# A nanobody against an Actinomycetospora polyketide cyclase family protein

A lone tryptophan, set on a strand among charged and polar neighbours, marks this site on the polyketide cyclase/dehydrase/lipid transport protein from Actinomycetospora. The binder is a nanobody. All structures and binding outcomes here are computed, and none is measured.

Target sequence: MTEDPYAFADSVWIDATPHHVYDVVSDITRHGEWSEFTRSCEWEDATSAVVGAHFTGHNSRPGRDWSTRSEVVAATPGQEFAWEVRDGFVRWGYTMAPDGGGTRLTQSWEFRRVGREYIRETFGEDGVTLRVNDARTSIPATLERIKKVIEG

Starting nanobody: EVQLVESGGGLVQPGGSLRLSCAASGFTLRFAGGIGWVRRAPGKGEELVARIDGVGSGTSYADSVKGRFTISADISKNTAYLQMNSLRVEDTAVYYCAKQKDEFFGYSDEFDYWGQGTLVTVSS

Here is the predicted structure of the unmutated complex.
Amino acid sequence: MTEDPYAFADSVWIDATPHHVYDVVSDITRHGEWSEFTRSCEWEDATSAVVGAHFTGHNSRPGRDWSTRSEVVAATPGQEFAWEVRDGFVRWGYTMAPDGGGTRLTQSWEFRRVGREYIRETFGEDGVTLRVNDARTSIPATLERIKKVIEG
Amino acid sequence: EVQLVESGGGLVQPGGSLRLSCAASGFTLRFAGGIGWVRRAPGKGEELVARIDGVGSGTSYADSVKGRFTISADISKNTAYLQMNSLRVEDTAVYYCAKQKDEFFGYSDEFDYWGQGTLVTVSS
Repeated sequence: MTEDPYAFADSVWIDATPHHVYDVVSDITRHGEWSEFTRSCEWEDATSAVVGAHFTGHNSRPGRDWSTRSEVVAATPGQEFAWEVRDGFVRWGYTMAPDGGGTRLTQSWEFRRVGREYIRETFGEDGVTLRVNDARTSIPATLERIKKVIEG
Repeated sequence: EVQLVESGGGLVQPGGSLRLSCAASGFTLRFAGGIGWVRRAPGKGEELVARIDGVGSGTSYADSVKGRFTISADISKNTAYLQMNSLRVEDTAVYYCAKQKDEFFGYSDEFDYWGQGTLVTVSS
């Protein structure tokens, strides 16, 4: 499937084991090191990345600060770490696969129908388009930053 | 026009309970990023006491009220509630219902609409 406009993924190769890559990207307190707009995250009740754990993200753009609440939905060491924002409106995920002595790290994003309804009602159709464009531009940049953090 | 109307304040003895209500109009609570209760006591700044998202699952509380206050929402009535138990003299304040500015999938720390406030007095 090559054209779901509300899903996007991209990949980068990293000179590290899948388990090491997992340990880095599943530490939500480090997400500010590579996210374009998330400055920091903290766990609400859990102390580690387990399915069902919730965390708050503190985000910033010029002239705006806002918070998001997320739930971990996948946490398989060396394979997958994923979370859903606000009861599943959006899903973000990392998957790791061994590749030539290193890891192919894939970041994915899915903008679910209920999330699109929310954005459309609250911010208009232009808001939906903006979020699609933001994900498509931010994912490649985020992956390159994670690669740099891990390799160097 | 967004409006927030508080009710339920009054005089209560220490250890007592009150339930505050915030009836919302001009927006659908289900899609709101956050509704909060902010209190102002003499000689102190504003304190965000509790917040809830419109779905009703994302809650947070000030340390000063954890275990004593509970925020909730009734989507069918477009109304948020603050159940205040084990009230202390220090809880005396004007309590405002306020709507957080909507952001993509989240909420701003900024409040863009406020109710007129309801006075809670805790005194023997």

Numbering runs sequentially along each chain and follows no antibody scheme. The tryptophan is the target's W66. The binder's E103, in CDR3, rests against it and forms a salt bridge with target R64, while the binder's F104 and F105 meet a largely hydrophobic patch. CDR1 and CDR2 reach the target loop bearing R86 and D87. Each step modifies the best design so far.

## The S67 strand and the R86 loop

Step 1, Y107W in CDR3, is predicted to bind better and is carried forward. Tyrosine lies against target S67 and shares a backbone-to-backbone hydrogen bond with it. Tryptophan keeps both contacts and extends over target T68 and R69, so the gain probably comes from a larger ring covering more of the strand.

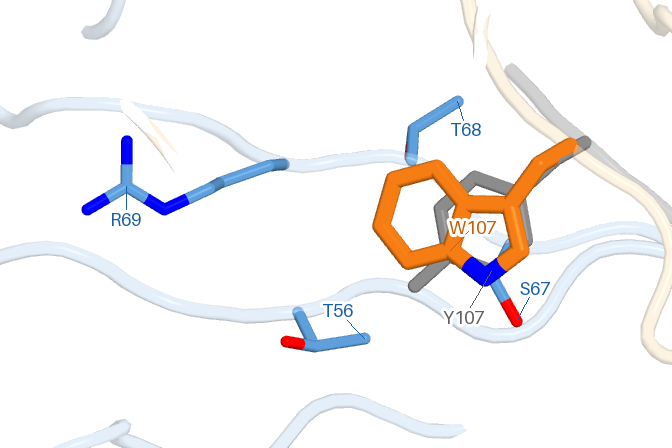
Y107W beside target T56, S67, T68 and R69, with the old side chain gray, the new one orange and target residues blue. Throughout, dashed lines are the polar contacts of just the one model drawn; the description keeps to bonds found in a majority of the models.

Step 2 makes G33P in CDR1, and the variant is predicted to bind worse. Both residues only graze target R86. Elsewhere, binder D53 gains a salt bridge with target R69, binder T28 and F31 lose contact with target E121, and the hydrogen bonds to target Y118 change. Proline's rigid backbone may shift the loops unfavorably in this setting.

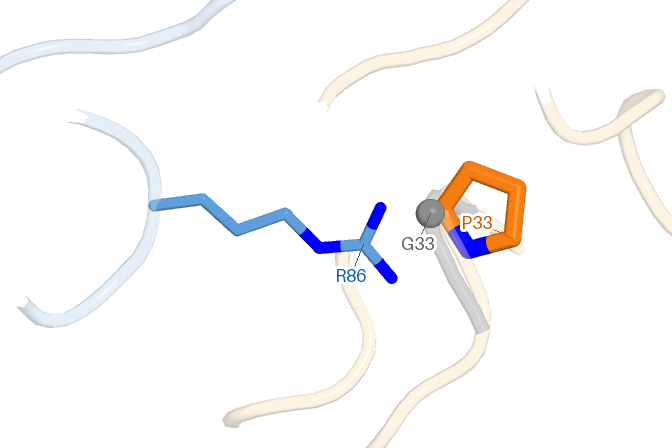
G33P beside target R86.

With S108K in CDR3, the design in step 3 is predicted to bind worse. Serine lightly touches target D65. Lysine might seem a natural partner for that acid, but the variant has no reliably modelled complex, so the cause remains open.

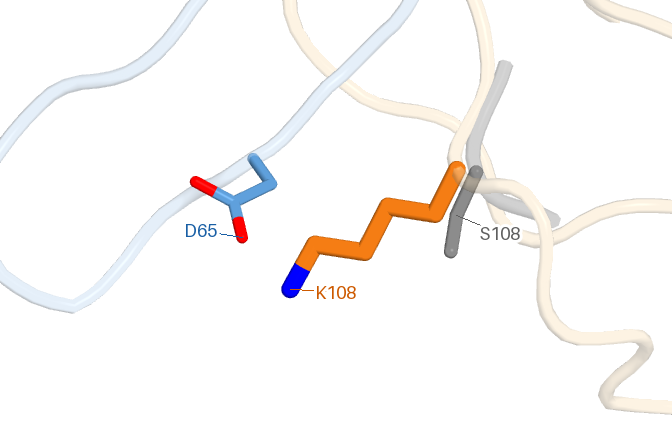
S108K with target D65.

The CDR2 substitution V55S, in step 4, is predicted to bind better and is kept. Valine presses against target D87, whereas serine only skims D87 and its neighbour R86. A small polar group plausibly suits this charged loop because it leaves the carboxylate more accessible to water.

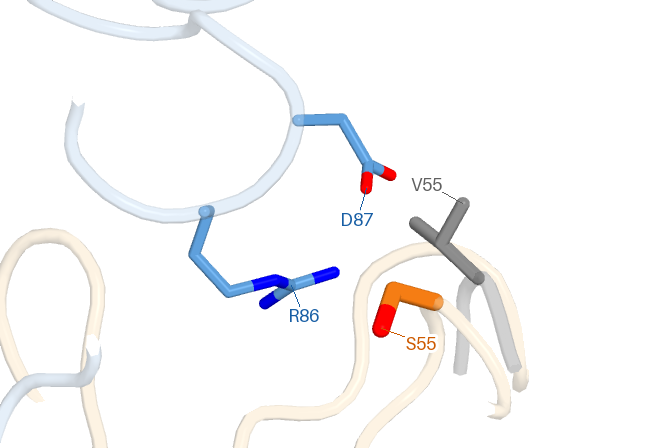
V55S next to target R86 and D87.

Step 5 tries G33A, which is predicted to bind worse. The faint contact with target R86 is unchanged, and binder E103 and F104 even add contacts with target R64 and Y118, respectively. These changes do not explain the loss.

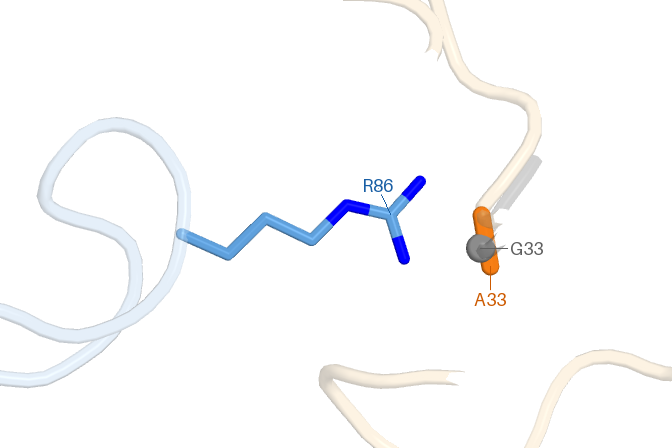
G33A beside target R86.

In step 6, S57W in CDR2 gives a design predicted to bind worse. The serine, which initially hydrogen-bonds to target D87, by now bonds to target R69. Tryptophan gives up that bond and hardly meets the arginine, so its bulk appears to find no useful surface.

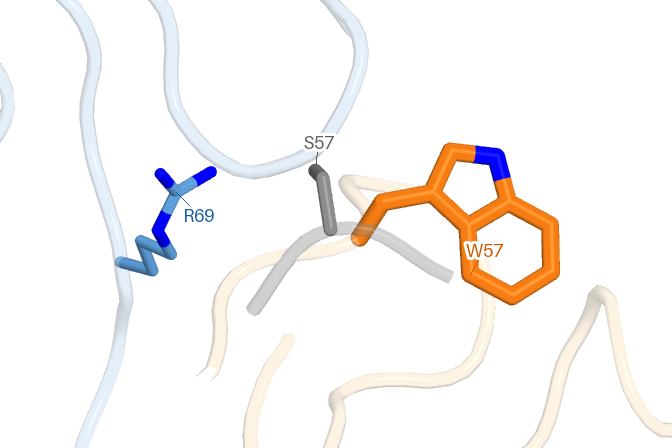
S57W with target R69.

## The Y118 helix and the surface around R64

The F31M variant of step 7 is predicted to bind better and becomes the best design so far. In CDR1, phenylalanine lies along target E117, Y118 and E121. Methionine retains only Y118 of these, and its backbone hydrogen-bonds to target R86. Binder E103 also settles against target R64, although binder D102 and F105 lose some contact with the helix. A flexible side chain may let the loop seat more comfortably than a rigid ring beside acidic residues does.

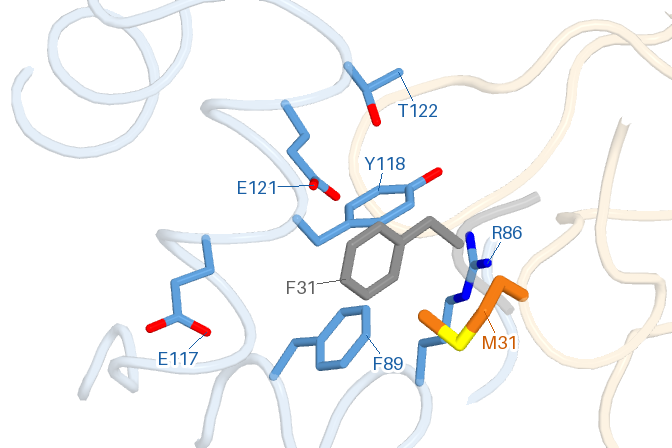
F31M among target R86, E117, Y118 and E121.

Step 8 introduces F104K in CDR3 and is predicted to bind worse. Phenylalanine rests on target L130 and on R64 and R131, arginines that can pair well with an aromatic face. Lysine still touches R131 but brings positive charge close to both, making repulsion a likely cause.

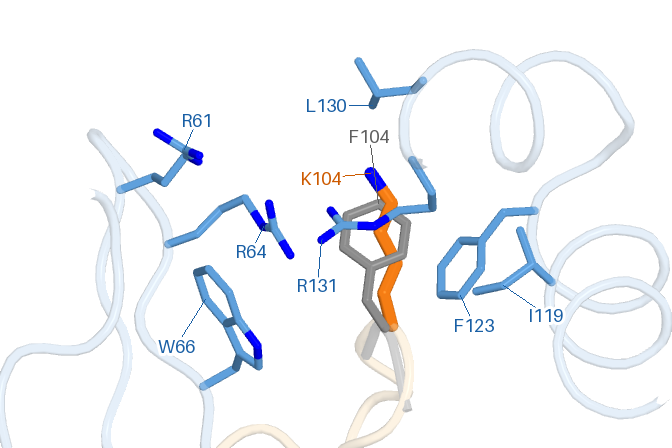
F104K among target R64, L130 and R131.

At step 9, E103A is predicted to bind far worse. Glutamate lies against target W66 and R64 and pairs its charge with the arginine. No dependable pose emerges for the variant, but alanine cannot form that salt bridge, which probably accounts for much of the loss.

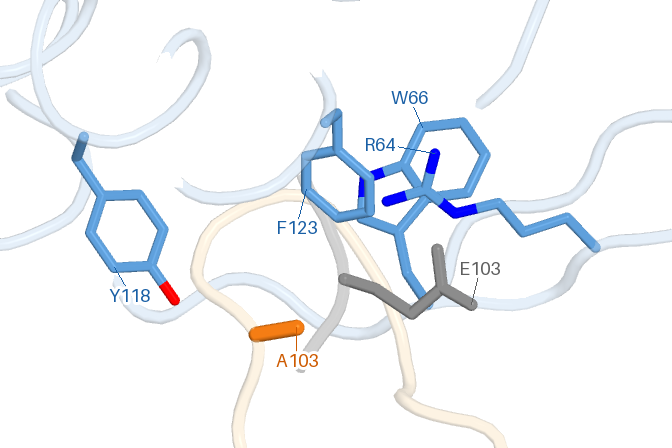
E103A with target R64, W66, Y118 and F123.

Step 10 combines A32L in CDR1 with E103A, and the pair is predicted to bind far worse. Binder position 32 goes from a slight contact with target R86 to a backbone hydrogen bond. Binder A103 still touches target W66 but lacks the bridge to R64, and binder R30 loses its bridge to target D87. E103A alone already causes a large predicted loss, and the leucine does not rescue it.

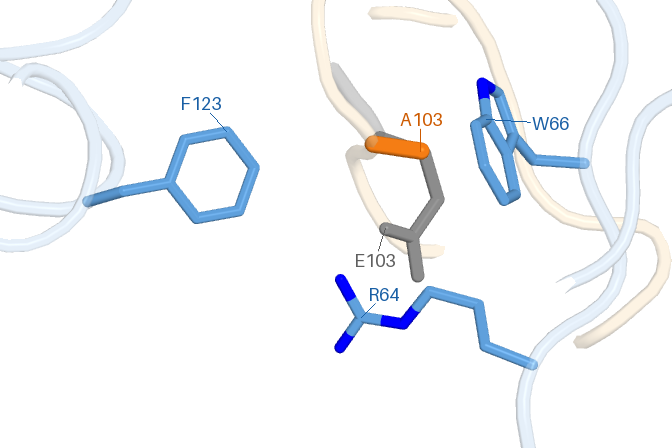
E103A in the double variant, with target R64, W66 and F123.

## Around R69 and the R86 side of the site

The design with S57A, in step 11, is predicted to bind about as well as the best design so far, and serine stays. Alanine loses the hydrogen bond to target R69 and only brushes that residue and target E44. The bond therefore seems to contribute little, suggesting that the earlier tryptophan suffers mainly from its size.

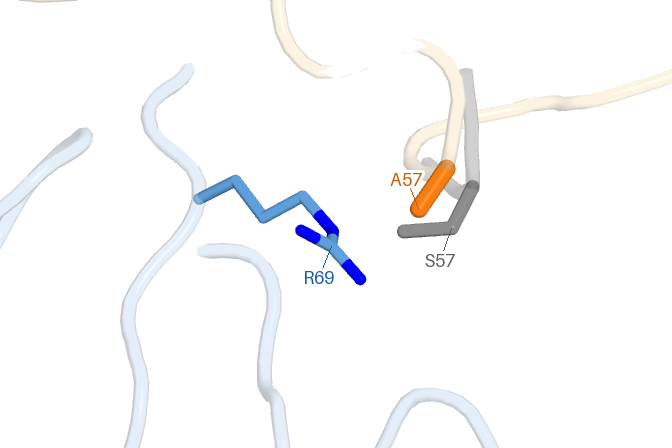
S57A beside target R69.

Step 12, the reversal W107Y, is predicted to bind worse. Tyrosine preserves the backbone pairing with target S67 but no longer covers target T56, T68 and R69. This agrees with step 1 and again points to the breadth of the ring.

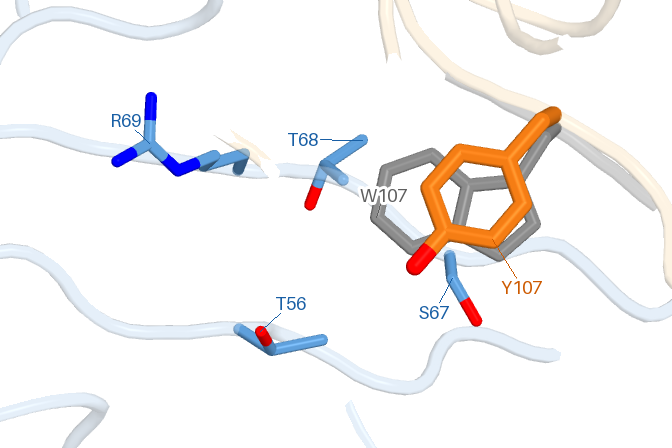
W107Y with target T56, S67, T68 and R69.

When step 13 makes G33E, the nanobody is predicted to bind far worse. Glycine sits just within reach of target R86, yet offering that arginine an acid yields no trustworthy pose. Proline and alanine also fare poorly as single substitutions, so space or backbone shape may matter more here than charge.

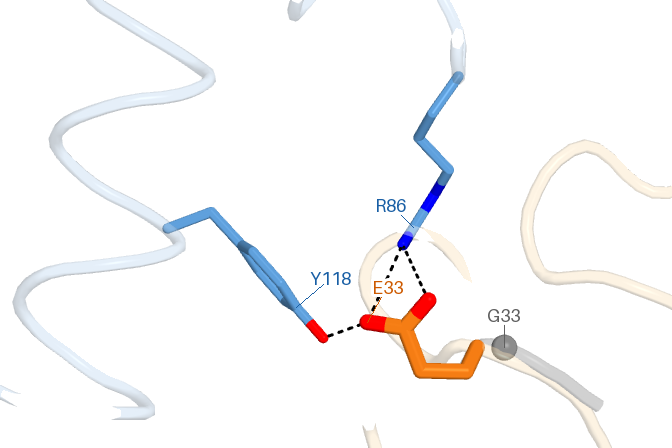
G33E near target R86 and Y118.

D102R, the CDR3 substitution of step 14, is predicted to bind far worse. Aspartate only skirts target Y118, T122 and F123. Arginine lies against the first two, hydrogen-bonds to T122 and forms a salt bridge with target E121. Among other shifts, however, binder R30 and M31 lose their bonds to target D87 and R86. The new grip on the helix may come at the expense of CDR1.

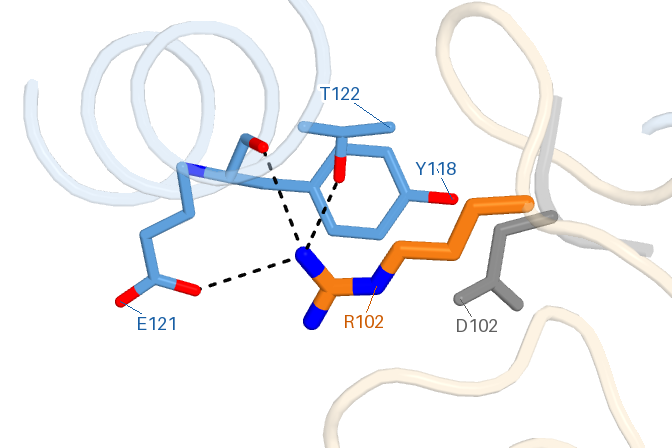
D102R with target Y118, E121 and T122.

Step 15 places G58R in CDR2, and the result is predicted to bind far worse. Glycine makes marginal contact with target E44 and R69. Arginine forms a salt bridge with E44 but also approaches the positive R69. Repulsion, or the loss of glycine's backbone freedom, may outweigh the new pairing.

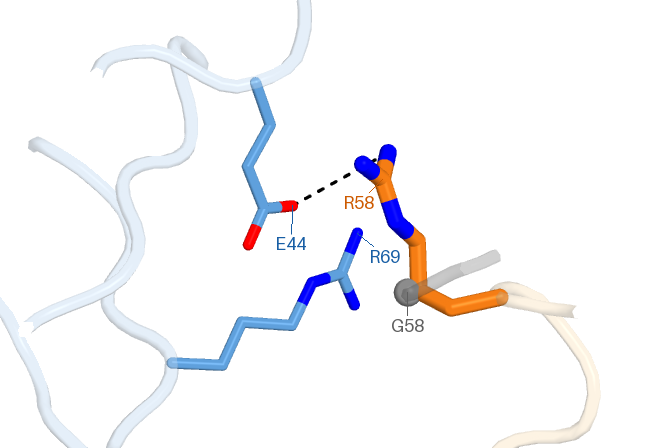
G58R with target E44 and R69.

## CDR1 and CDR3 across the site

Step 16 pairs G33P with F104G, a combination that is predicted to bind better, and both are carried forward. Proline, like glycine, scarcely touches target R86. Binder position 104 gives up its contacts with target R64, L130 and R131 and gains a backbone hydrogen bond to R86. Binder D102 now forms a salt bridge with that same arginine, and both D102 and the backbone of binder M31 hydrogen-bond to target Y118.

A more flexible CDR3 may accommodate a stiffer CDR1 and allow this polar network to form. Neither substitution can take the credit, since F104G is never tried alone and G33P alone is tested only in an earlier design.

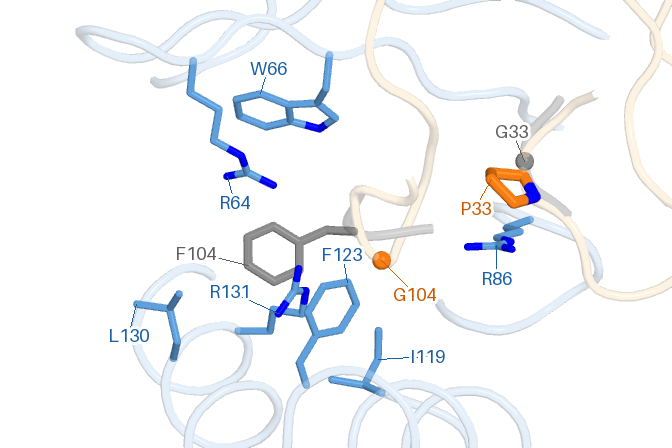
F104G and G33P with target R64, W66, R86, L130 and R131.

In step 17, S108M is predicted to bind far worse. Serine sits at the fringe of target D65 and W66, and the variant cannot be placed with confidence. Taken with the lysine result, this hints that long side chains fit poorly beside the strand.

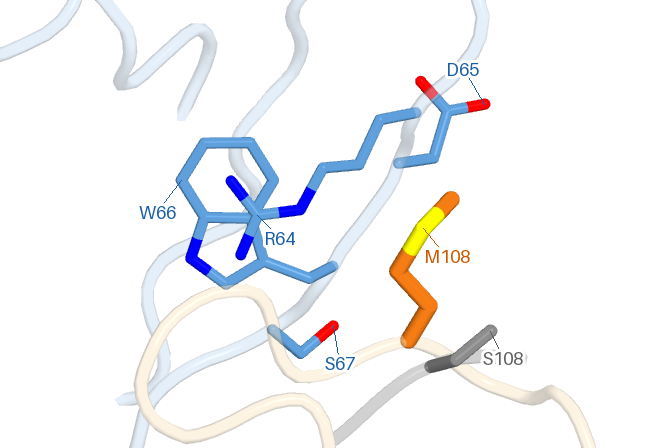
S108M laid onto the earlier design's pose, with target R64, D65, W66 and S67.

Step 18 joins R30S in CDR1 to D102Y, giving a design predicted to bind far worse. The substitutions remove the charges that pair binder R30 with target D87 and binder D102 with target R86. Losing both bridges is a plausible cause, but there is no reliable pose and the two effects cannot be separated.

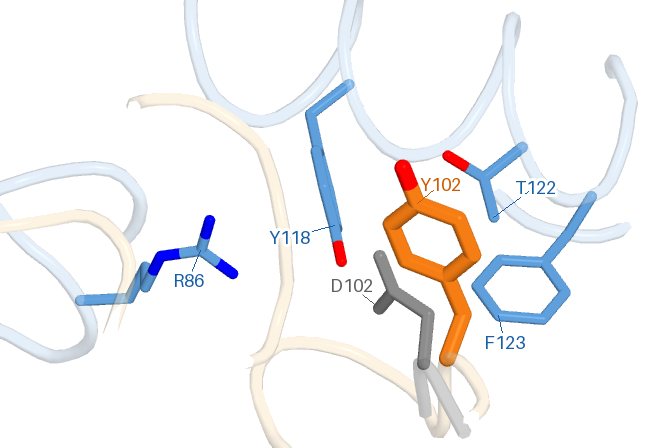
D102Y with target R86, Y118, T122 and F123.

## The whole interface

The best design overall comes from step 16. It carries F31M, G33P, V55S, F104G and Y107W, has a confidently modelled interface, and is predicted to bind far better than the start.

Final nanobody: EVQLVESGGGLVQPGGSLRLSCAASGFTLRMAPGIGWVRRAPGKGEELVARIDGSGSGTSYADSVKGRFTISADISKNTAYLQMNSLRVEDTAVYYCAKQKDEGFGWSDEFDYWGQGTLVTVSS

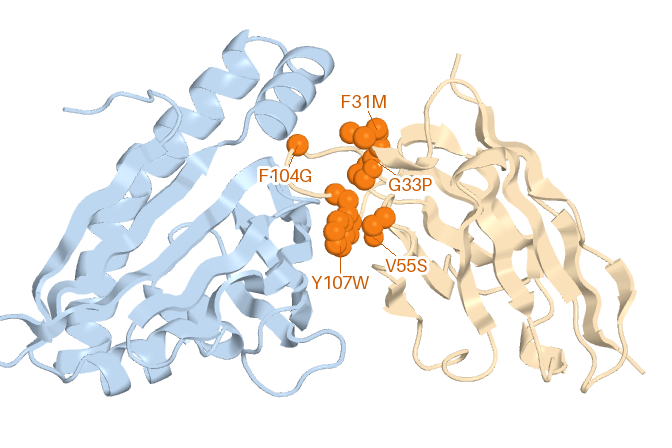
The final complex, with the target pale blue, the binder pale orange and side chains that differ from the start as orange spheres.

The predictions favor a binder that brings acids to this target's arginines and aromatic rings to its strands. Binder E103 pairs with target R64 beside W66, D102 with target R86, and D53 with target R69, while binder R30 meets target D87. Binder W107 spreads across the S67 strand, and F105 sits against target F89, V90, F111 and I119. The roles of D53 and F105 rest on modelled contacts alone, since neither is varied.

Around these anchors, the predictions prefer flexible methionine at binder position 31, serine at 55, small residues at 57, 58 and 108, and proline at 33 when glycine occupies 104. They disfavor removing the acid at 103, replacing G33 on its own, and adding positive charge at 58, 102, 104 or 108, even where a target acid offers a salt bridge.